Sequence changes in a minibinder against a PPPDE domain-containing protein

The target is a PPPDE domain-containing protein from Eurotiomycetidae, possibly one domain of a longer chain: MPPTVKLHVAIYRSGVYKHWSLFVEGATDSEKIILHAVGYSTRYRFEMQNSNARQSKSLVELVYLCDVPAFKVEAIKDTAKNAVIHNEFAGYNCQDYVLELLDDLEAEGIIDRGDATYAANKASVKGKQEGLA
The starting binder is a minibinder of 91 residues, and it serves as the first template: MKYKIRILSGVPFEKNGKWIALIFLEVTEEDEEGSSSFGLKLESSDIKDEKEGLEWHNKIGDYIEENLGEVDDEDYEKEVLDRIKEFLKKN

Here is the predicted structure of the unmutated complex.
Amino acid sequence: MPPTVKLHVAIYRSGVYKHWSLFVEGATDSEKIILHAVGYSTRYRFEMQNSNARQSKSLVELVYLCDVPAFKVEAIKDTAKNAVIHNEFAGYNCQDYVLELLDDLEAEGIIDRGDATYAANKASVKGKQEGLA
Amino acid sequence: MKYKIRILSGVPFEKNGKWIALIFLEVTEEDEEGSSSFGLKLESSDIKDEKEGLEWHNKIGDYIEENLGEVDDEDYEKEVLDRIKEFLKKN
């Protein structure tokens, strides 16, 4: 049985606004990775951390998405690093980054977009996306 | 004791005639494991349009990243907020 990692959207709270990341959860601490865009309007940048989202004091929710083979973790990191960050739009934020990264992972074949469980989980994440106002 | 501060997210918007900057900050104690976070909310009634609102928000973000990467005060939320407000009065 080939080893797998779990993919989650990690949702962090500070007041009403929520920060999102993609959490790649392998079995060991060294296999726990946070992928996100950090910064502020028009000045976001990619960041990768070896960190366990479950230990964040700010974590509100961890939304499971799917399992992926562990040998694909480097491709996930590369996709996240190369994902387009749309700093040309003042409204673009960390939540957009995560959703677009999922789209990229689907396009690369790393995530099976046709899997019913994944599709339902992604829809749940999309329903949590916050409009600015 | 030193606290490392960085911005995770920042969003500008207009509501009820006021411009609002919401800034989500991560705090790491230099010798400790793990991190915590806090949010700042800054408001201005002096902003005329969306371009000015973005510029105002980004002045705040730039100030934080250039000047507030470390703070020594255990009441770091208040120190950060006070220093931002003083910066905005001058600029």
């Amino acid at each position: 049985m080939p080893p797998t990692v779990k993919l989650h959207v990690a949702i962090y709270r500070s007041g009403v606004y929520k920060h999102w990341s993609l959490f790649v959860e392998g079995a060991t601490d060294s296999e726990k990775i946070i992928l996100h865009a950090v910064g502020y309007s028009t000045r976001y940048r990619f960041e990768m951390q070896n960190s366990n989202a479950r230990q964040s004091k700010s974590l509100v929710e961890l939304v499971y998405l799917c399992d992926v083979p562990a040998f694909k973790v480097e491709a996930i990191k590369d996709t996240a690093k190369n994902a387009v960050i749309h700093n040309e739009f003042a409204g673009y934020n960390c939540q957009d980054y995560v959703l677009e990264l999922l789209d990229d992972l689907e396009a690369e074949g790393i995530i099976d977009r046709g899997d019913a469980t994944y599709a339902a989980n992604k829809a749940s994440v999309k329903g949590k996306q916050e409009g600015l106002a | 004791m030193k606290y490392k501060i960085r911005i995770l997210s920042g969003v500008p918007f207009e509501k009820n005639g006021k411009w609002i900057a919401l800034i989500f900050l991560e705090v790491t104690e230099e010798d400790e494991e793990g991190s915590s976070s806090f949010g700042l909310k800054l408001e201005s009634s002096d902003i005329k349009d969306e371009k000015e609102g973005l510029e105002w928000h980004n002045k705040i973000g730039d100030y934080i990243e250039e000047n507030l990467g470390e703070v020594d005060d255990e009441d770091y939320e208040k120190e950060v907020l006070d220093r931002i407000k003083e910066f905005l009065k001058k600029n």

The PPPDE family is best known for putative cysteine peptidases that act on ubiquitin-like modifiers. The binder approaches a surface built from target strands and the loops between them. Its first strand, residues 6 to 13, runs beside the target's Gly39 and Ser41 and shares backbone hydrogen bonds with them. Phe24, on the second strand, packs against the target's Tyr12, Arg13, Ser14 and His19. The first helix lies over the target's Tyr40, Thr42 and Arg43, where the binder's Asp62 forms a salt bridge with Arg43 and its Glu65 another with Arg45. Structures and outcomes alike are computed, not measured: each effect is obtained by comparing the interface scores that a structure prediction model gives with and without the mutation.

The first variant carries G10A, in the middle of the first strand. Gly10 has no side chain, and its backbone bonds to the target's Gly39, Ser41 and Tyr44. G10A is predicted to render the binder more potent at binding the target, and Ala10 enters the template. The backbone bonds to Gly39 and Tyr44 remain, the one to Ser41 is no longer seen, and the new methyl group rests on the target's Tyr40. This small nonpolar contact probably accounts for some of the gain.

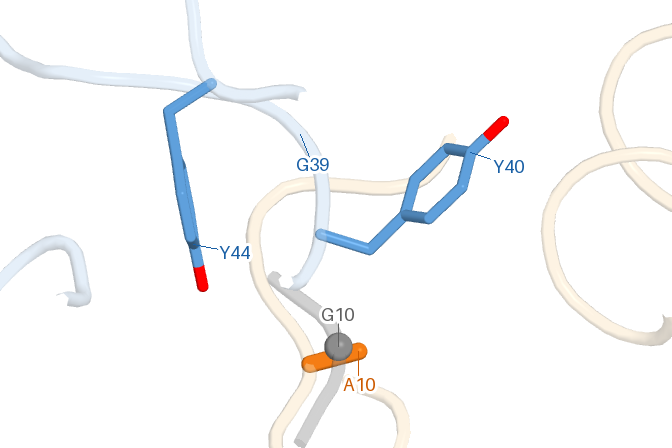
Close-up of G10A, with the old side chain in gray, the new one in orange and the target's Gly39, Tyr40 and Tyr44 in blue. In every panel, a dashed line is a polar contact in that particular model; the discussion ignores those that don't recur across predictions.

The next variant is S36D, on the third strand, where Ser36 only grazes the target's Lys57. If we introduce S36D, what we will see is looser predicted binding, so the template keeps Ser36. Asp36 does pack against Lys57, a partner of opposite charge, but the binder's Leu22 loses its contact with the target's Val16. The contacts at position 36 itself do not explain the decline.

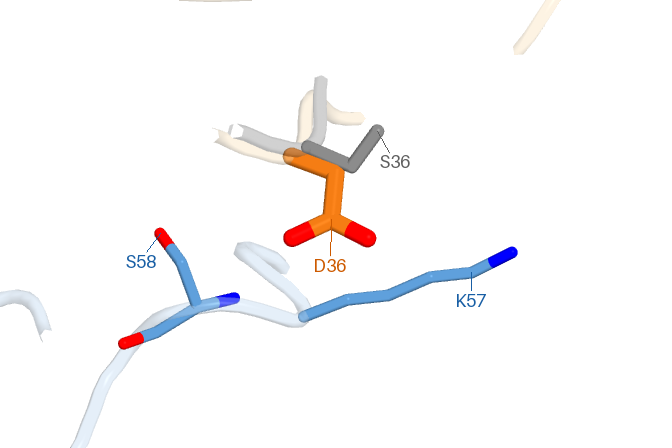
Close-up of S36D beside the target's Lys57 and Ser58.

H57R changes the first helix, where His57 lightly touches the target's Tyr40 and Ser41. For H57R, the model expects binding to fall sharply, and the mutation is dropped. Arg57 has no reliably predicted position, so no new contact can be described. One plausible reason is charge, since the longer, positive side chain arrives in a region that already holds the target's Arg43.

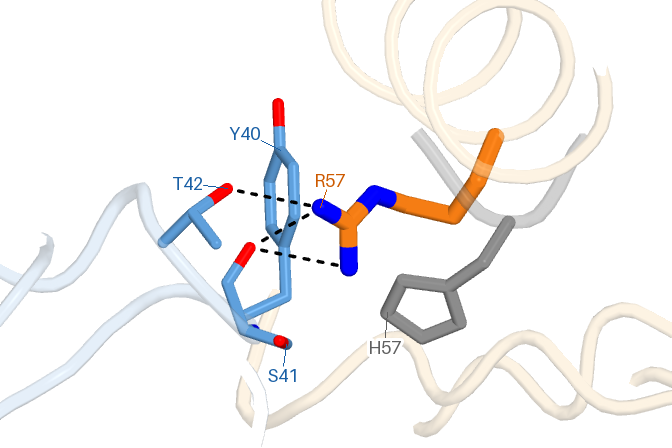
Close-up of H57R near the target's Tyr40, Ser41 and Thr42.

S36N returns to the third strand and to the same light touch between Ser36 and the target's Lys57. When you put S36N into the binder, predicted affinity for the target holds, and the template stays as it is. Asn36 packs against Lys57 more fully than serine does, yet it brings no charge to pair with the lysine, which may be why the extra contact counts for little.

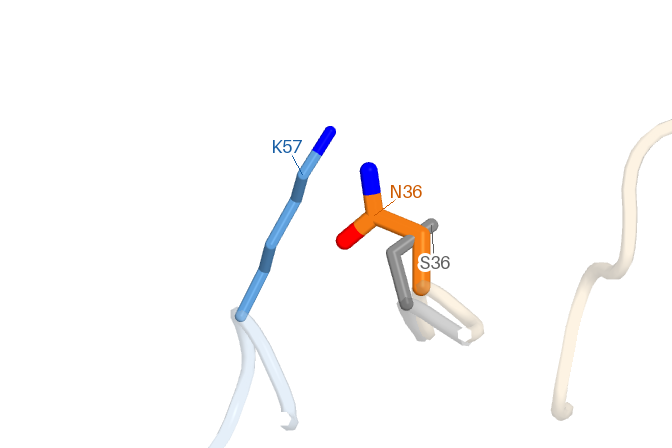
Close-up of S36N beside the target's Lys57.

N58E again concerns the helix. Asn58 hydrogen-bonds to the target's Thr42 and Arg43 and packs against Arg43. The binder bearing N58E is predicted to engage the target about as tightly as the running best does, and Asn58 is retained. Glu58 keeps the bond to Thr42 and forms a salt bridge with Arg43. The new charge pair seems merely to replace what asparagine already supplied.

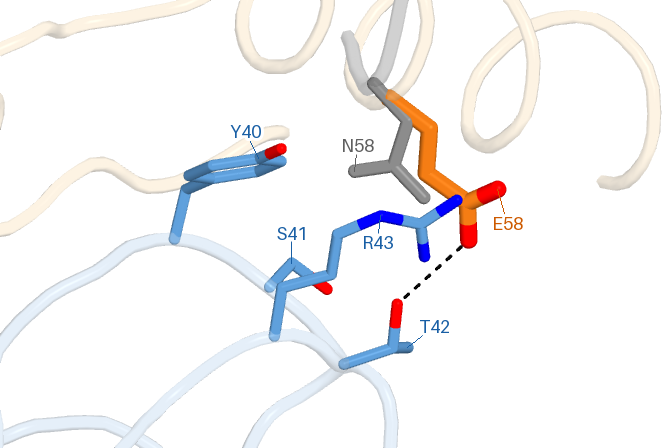
Close-up of N58E with the target's Tyr40, Ser41, Thr42 and Arg43.

N58H places a different side chain at the same position, against the same contacts with Thr42 and Arg43. With N58H, predicted binding comes out stronger than for the running best, and His58 joins Ala10 in the template. The histidine packs on the target's Tyr40 and Arg43 and hydrogen-bonds to Thr42 and to the backbone of Ser41. Nearby, the binder's His57 also bonds to the Ser41 backbone and Phe13 packs on the target's Ala133, while Leu54 leaves Ala90. An aromatic ring that can also hydrogen-bond appears to suit this mixed surface.

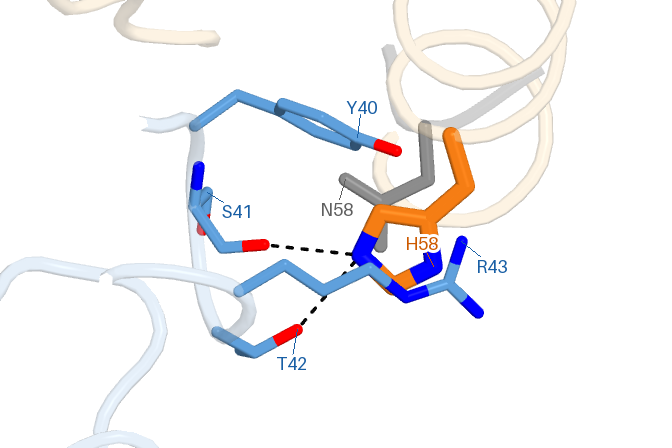
Close-up of N58H with the target's Tyr40, Ser41, Thr42 and Arg43.

The following variant combines three mutations, F24L/H57Y/H58Y. In the template, Phe24 packs against the target's Tyr12, Arg13, Ser14, Tyr17 and His19, and the two histidines hold Tyr40, Ser41, Thr42 and Arg43 as just described. F24L/H57Y/H58Y is predicted to render the binder far less potent at binding the target, and all three mutations are discarded. None of the new side chains is placed with confidence. Because they arrive together, the loss cannot be assigned to any one of them.

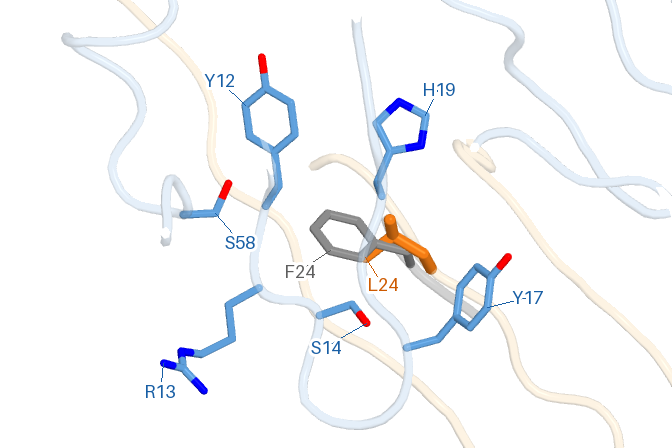
Close-up of F24L with the target's Tyr12, Arg13, Ser14, Tyr17, His19 and Ser58.

S35P lies in the loop before the third strand, where Ser35 makes only slight contact with the target's Ser56 and Lys57. If we introduce S35P, what we will see is tighter predicted binding, and Pro35 is carried forward. It packs on Ser56, and its backbone shares a hydrogen bond with that of Lys57. The larger, less polar side chain probably covers this edge of the target better than serine does.

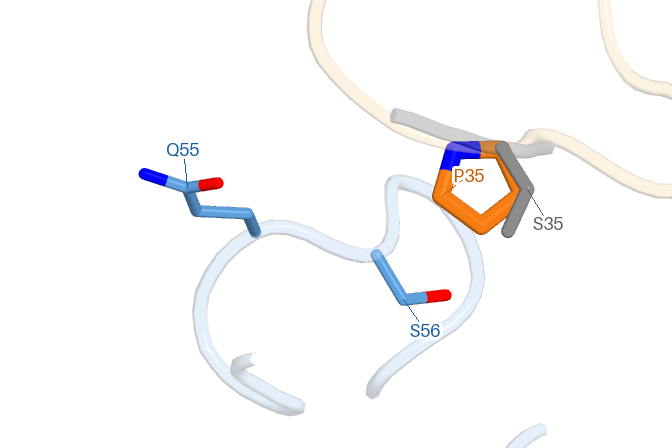
Close-up of S35P beside the target's Gln55 and Ser56.

G34N alters the neighbouring loop residue, Gly34, which comes close to the target's Gln55 and Lys57 without packing on either. For G34N, the model expects binding to fall, and Gly34 stays. Asn34 now packs on Gln55, but the binder's Pro35 loses its contact with Ser56. The new contact perhaps costs more than it brings.

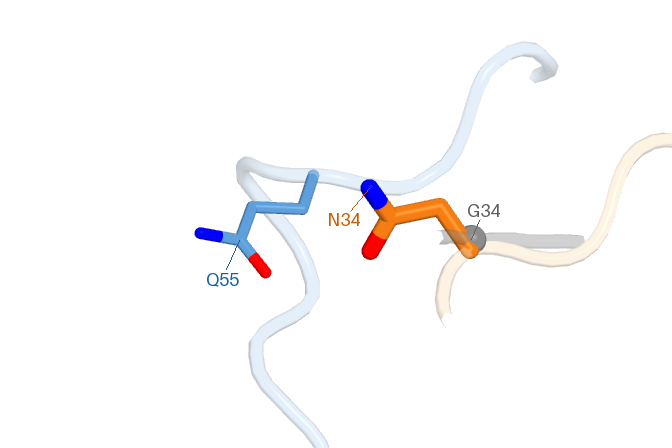
Close-up of G34N beside the target's Gln55.

F24Y adds a single hydroxyl group to the ring that packs against the target's Tyr12, Arg13, Ser14 and His19. When you put F24Y into the binder, predicted affinity for the target falls steeply, and Phe24 is kept. Tyr24 packs on the same four residues. Elsewhere, the binder's Ser9 exchanges a bond to His19 for a backbone bond with Gly39, and its Ser37 bonds to Ser58. The added polar group may be unwelcome here, but the contacts do not account for so large a loss.

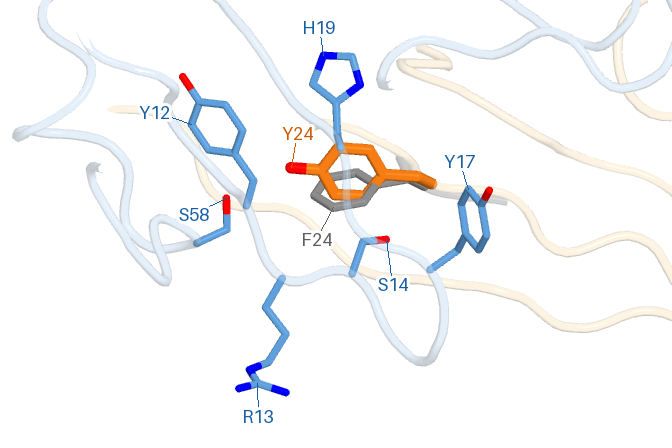
Close-up of F24Y with the target's Tyr12, Arg13, Ser14, Tyr17, His19 and Ser58.

H58E tests an acid in place of the histidine that packs on the target's Tyr40 and Arg43 and bonds to Ser41, Thr42 and Arg43. The binder bearing H58E is predicted to engage the target less tightly than the running best does, so His58 remains. Glu58 retains a bond to Thr42 and gains a salt bridge with Arg43, but it gives up the packing on Tyr40 and the bond to Ser41. The binder's His57 and Pro35 also lose packing contacts. The salt bridge apparently does not make up for the missing ring.

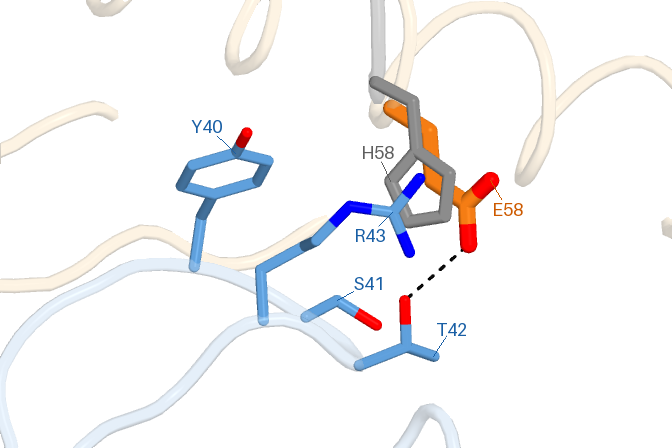
Close-up of H58E with the target's Tyr40, Ser41, Thr42 and Arg43.

G34L puts a large nonpolar side chain at the loop glycine that skirts the target's Gln55 and Lys57. With G34L, predicted binding comes out weaker than for the running best, and glycine is again retained. Leu34 packs on Gln55 while Pro35 loses Ser56, the same exchange seen with asparagine. Since a polar and a nonpolar side chain share this result, the bulk itself may be the difficulty.

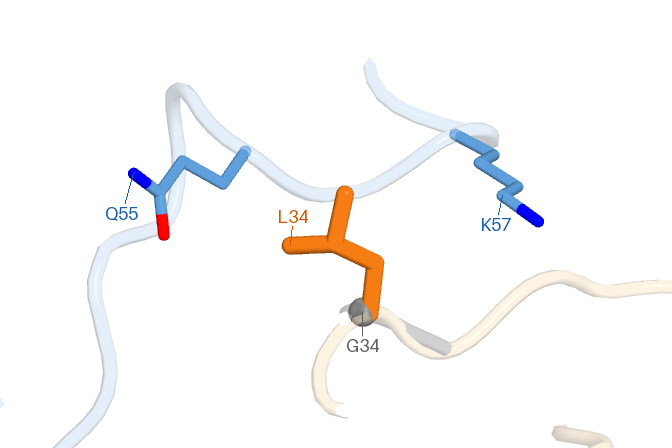
Close-up of G34L beside the target's Gln55 and Lys57.

L8S concerns the first strand, where Leu8 packs on the target's His19 and its backbone pairs with that of Gly39. L8S is predicted to render the binder far less potent at binding the target, and Leu8 stays in the template. Ser8 has no confidently predicted position. A short polar side chain cannot replace the nonpolar surface of leucine, which is the likely reason.

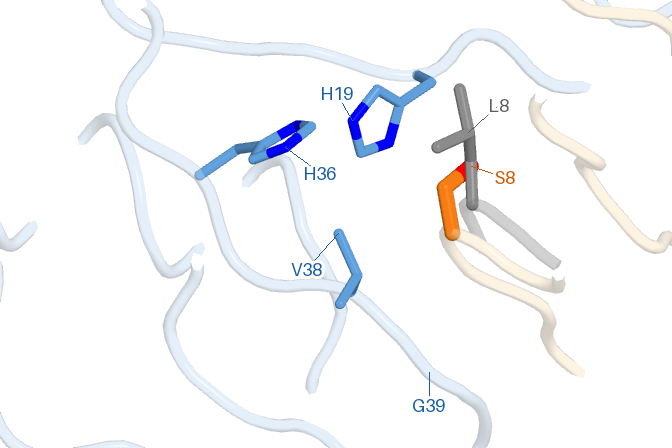
Close-up of L8S with the target's His19, His36, Val38 and Gly39.

F24G/P35I/G39L changes three places at once: the ring over Tyr12, Arg13, Ser14 and His19, the proline against Ser56 and Lys57, and Gly39 of the binder, whose backbone bonds to the target's Ser14. If we introduce F24G/P35I/G39L, what we will see is much looser predicted binding, and the template is unchanged. Gly24 scarcely reaches Ser14, Ile35 shifts onto the target's Tyr12 and Ile34, and Leu39 packs on Ser14 and Gly15. Losing the ring removes much contact, but the three effects cannot be separated.

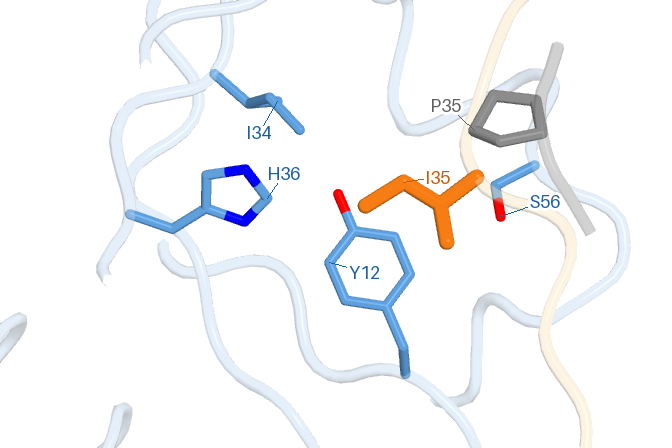
Close-up of P35I, the old binder laid onto the new pose, with the target's Tyr12, Ile34, His36 and Ser56.

H58T replaces the same well-connected histidine, with its contacts to Tyr40, Ser41, Thr42 and Arg43, by a small polar residue. For H58T, the model expects binding to fall, and His58 is kept. Thr58 stays near all four target residues but only brushes them. It is probably too small to fill the space of the ring.

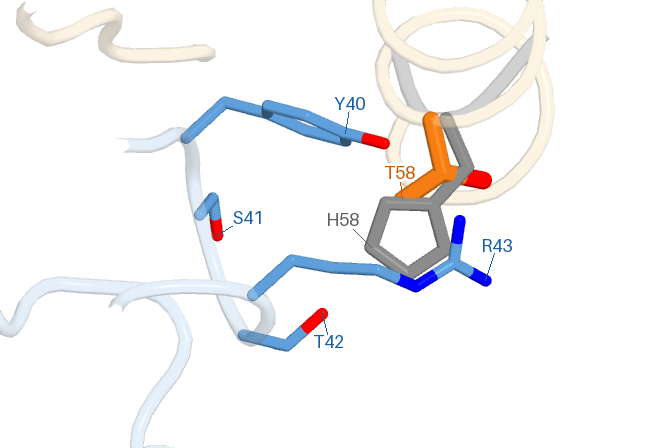
Close-up of H58T with the target's Tyr40, Ser41, Thr42 and Arg43.

F24I/S36D/S37A is another triple variant. Phe24 has its usual four partners, Ser36 now packs on the target's Lys57, and Ser37 lightly touches Arg13, Ser14 and Ser58. When you put F24I/S36D/S37A into the binder, predicted affinity for the target rises, and all three mutations enter the template. Ile24 packs on Ser14, Tyr17, Lys18 and His19, leaving Tyr12 and Arg13. Asp36 still packs on Lys57, and Ala37 makes only slight contact. The binder's Ser9 now bonds to Tyr17 and Tyr44. The gain belongs to the set, as no variant isolates its source.

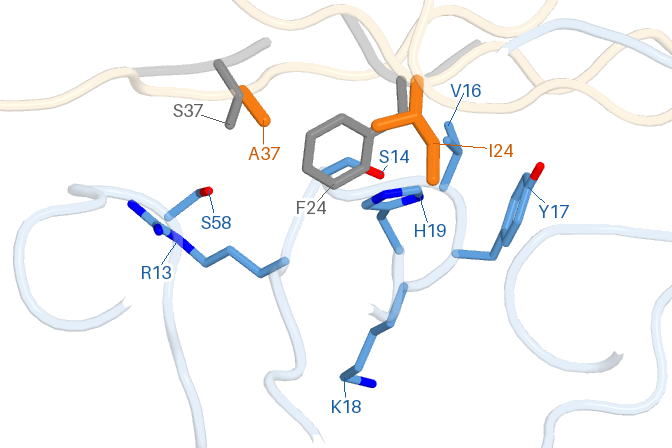
Close-up of F24I and S37A with the target's Arg13, Ser14, Val16, Tyr17, Lys18, His19 and Ser58.

D36V then exchanges the new acid, packed on the target's Lys57, for a nonpolar side chain. The binder bearing D36V is predicted to engage the target far less tightly than the running best does, and Asp36 stays. Val36 also packs on Lys57, but the binder's Pro35 loses its backbone bond to that lysine and Leu22 its contact with Val16. Removing a negative charge from beside a lysine is a likely part of the cause.

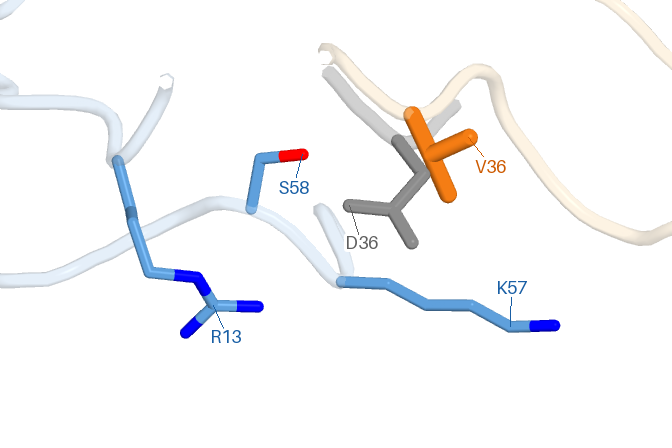
Close-up of D36V with the target's Arg13, Lys57 and Ser58.

The best design overall is therefore the template that carries G10A, F24I, S35P, S36D, S37A and N58H, and its predicted gain over the starting binder is large: MKYKIRILSAVPFEKNGKWIALIILEVTEEDEEGPDAFGLKLESSDIKDEKEGLEWHHKIGDYIEENLGEVDDEDYEKEVLDRIKEFLKKN

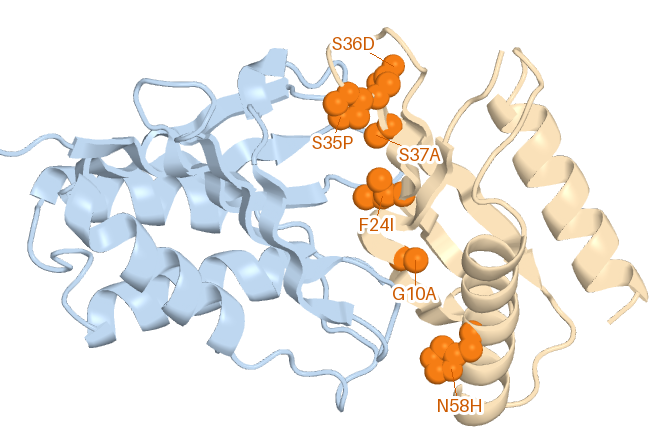
The whole final complex, with the target in pale blue, the binder in pale orange and the side chains that differ from the start as orange spheres.

Taken together, the predictions favor a binder that meets this target with a nonpolar first strand, a helix of mixed character and a compact loop. On the strand, position 8 needs a nonpolar side chain such as leucine against His19, and position 10 gains from a methyl group on Tyr40. On the helix, position 58 calls for a ring that also hydrogen-bonds: histidine surpasses asparagine, glutamate and threonine around Tyr40, Ser41, Thr42 and Arg43. Position 57 is best left as histidine, since arginine is strongly disfavored. Asp62 and Glu65, which pair with the target's Arg43 and Arg45, are never varied, but their charges suit those partners.

In the loop, proline at position 35 and glycine at position 34 are preferred, and side chains at 34 that displace the proline are to be avoided. Position 24 needs a nonpolar side chain without a hydroxyl group; isoleucine succeeds there, though only alongside two other mutations. Position 36 depends on its surroundings. Aspartate beside Lys57 looks unfavorable when introduced alone into an early template, yet it belongs to the best set, where valine is a poor substitute.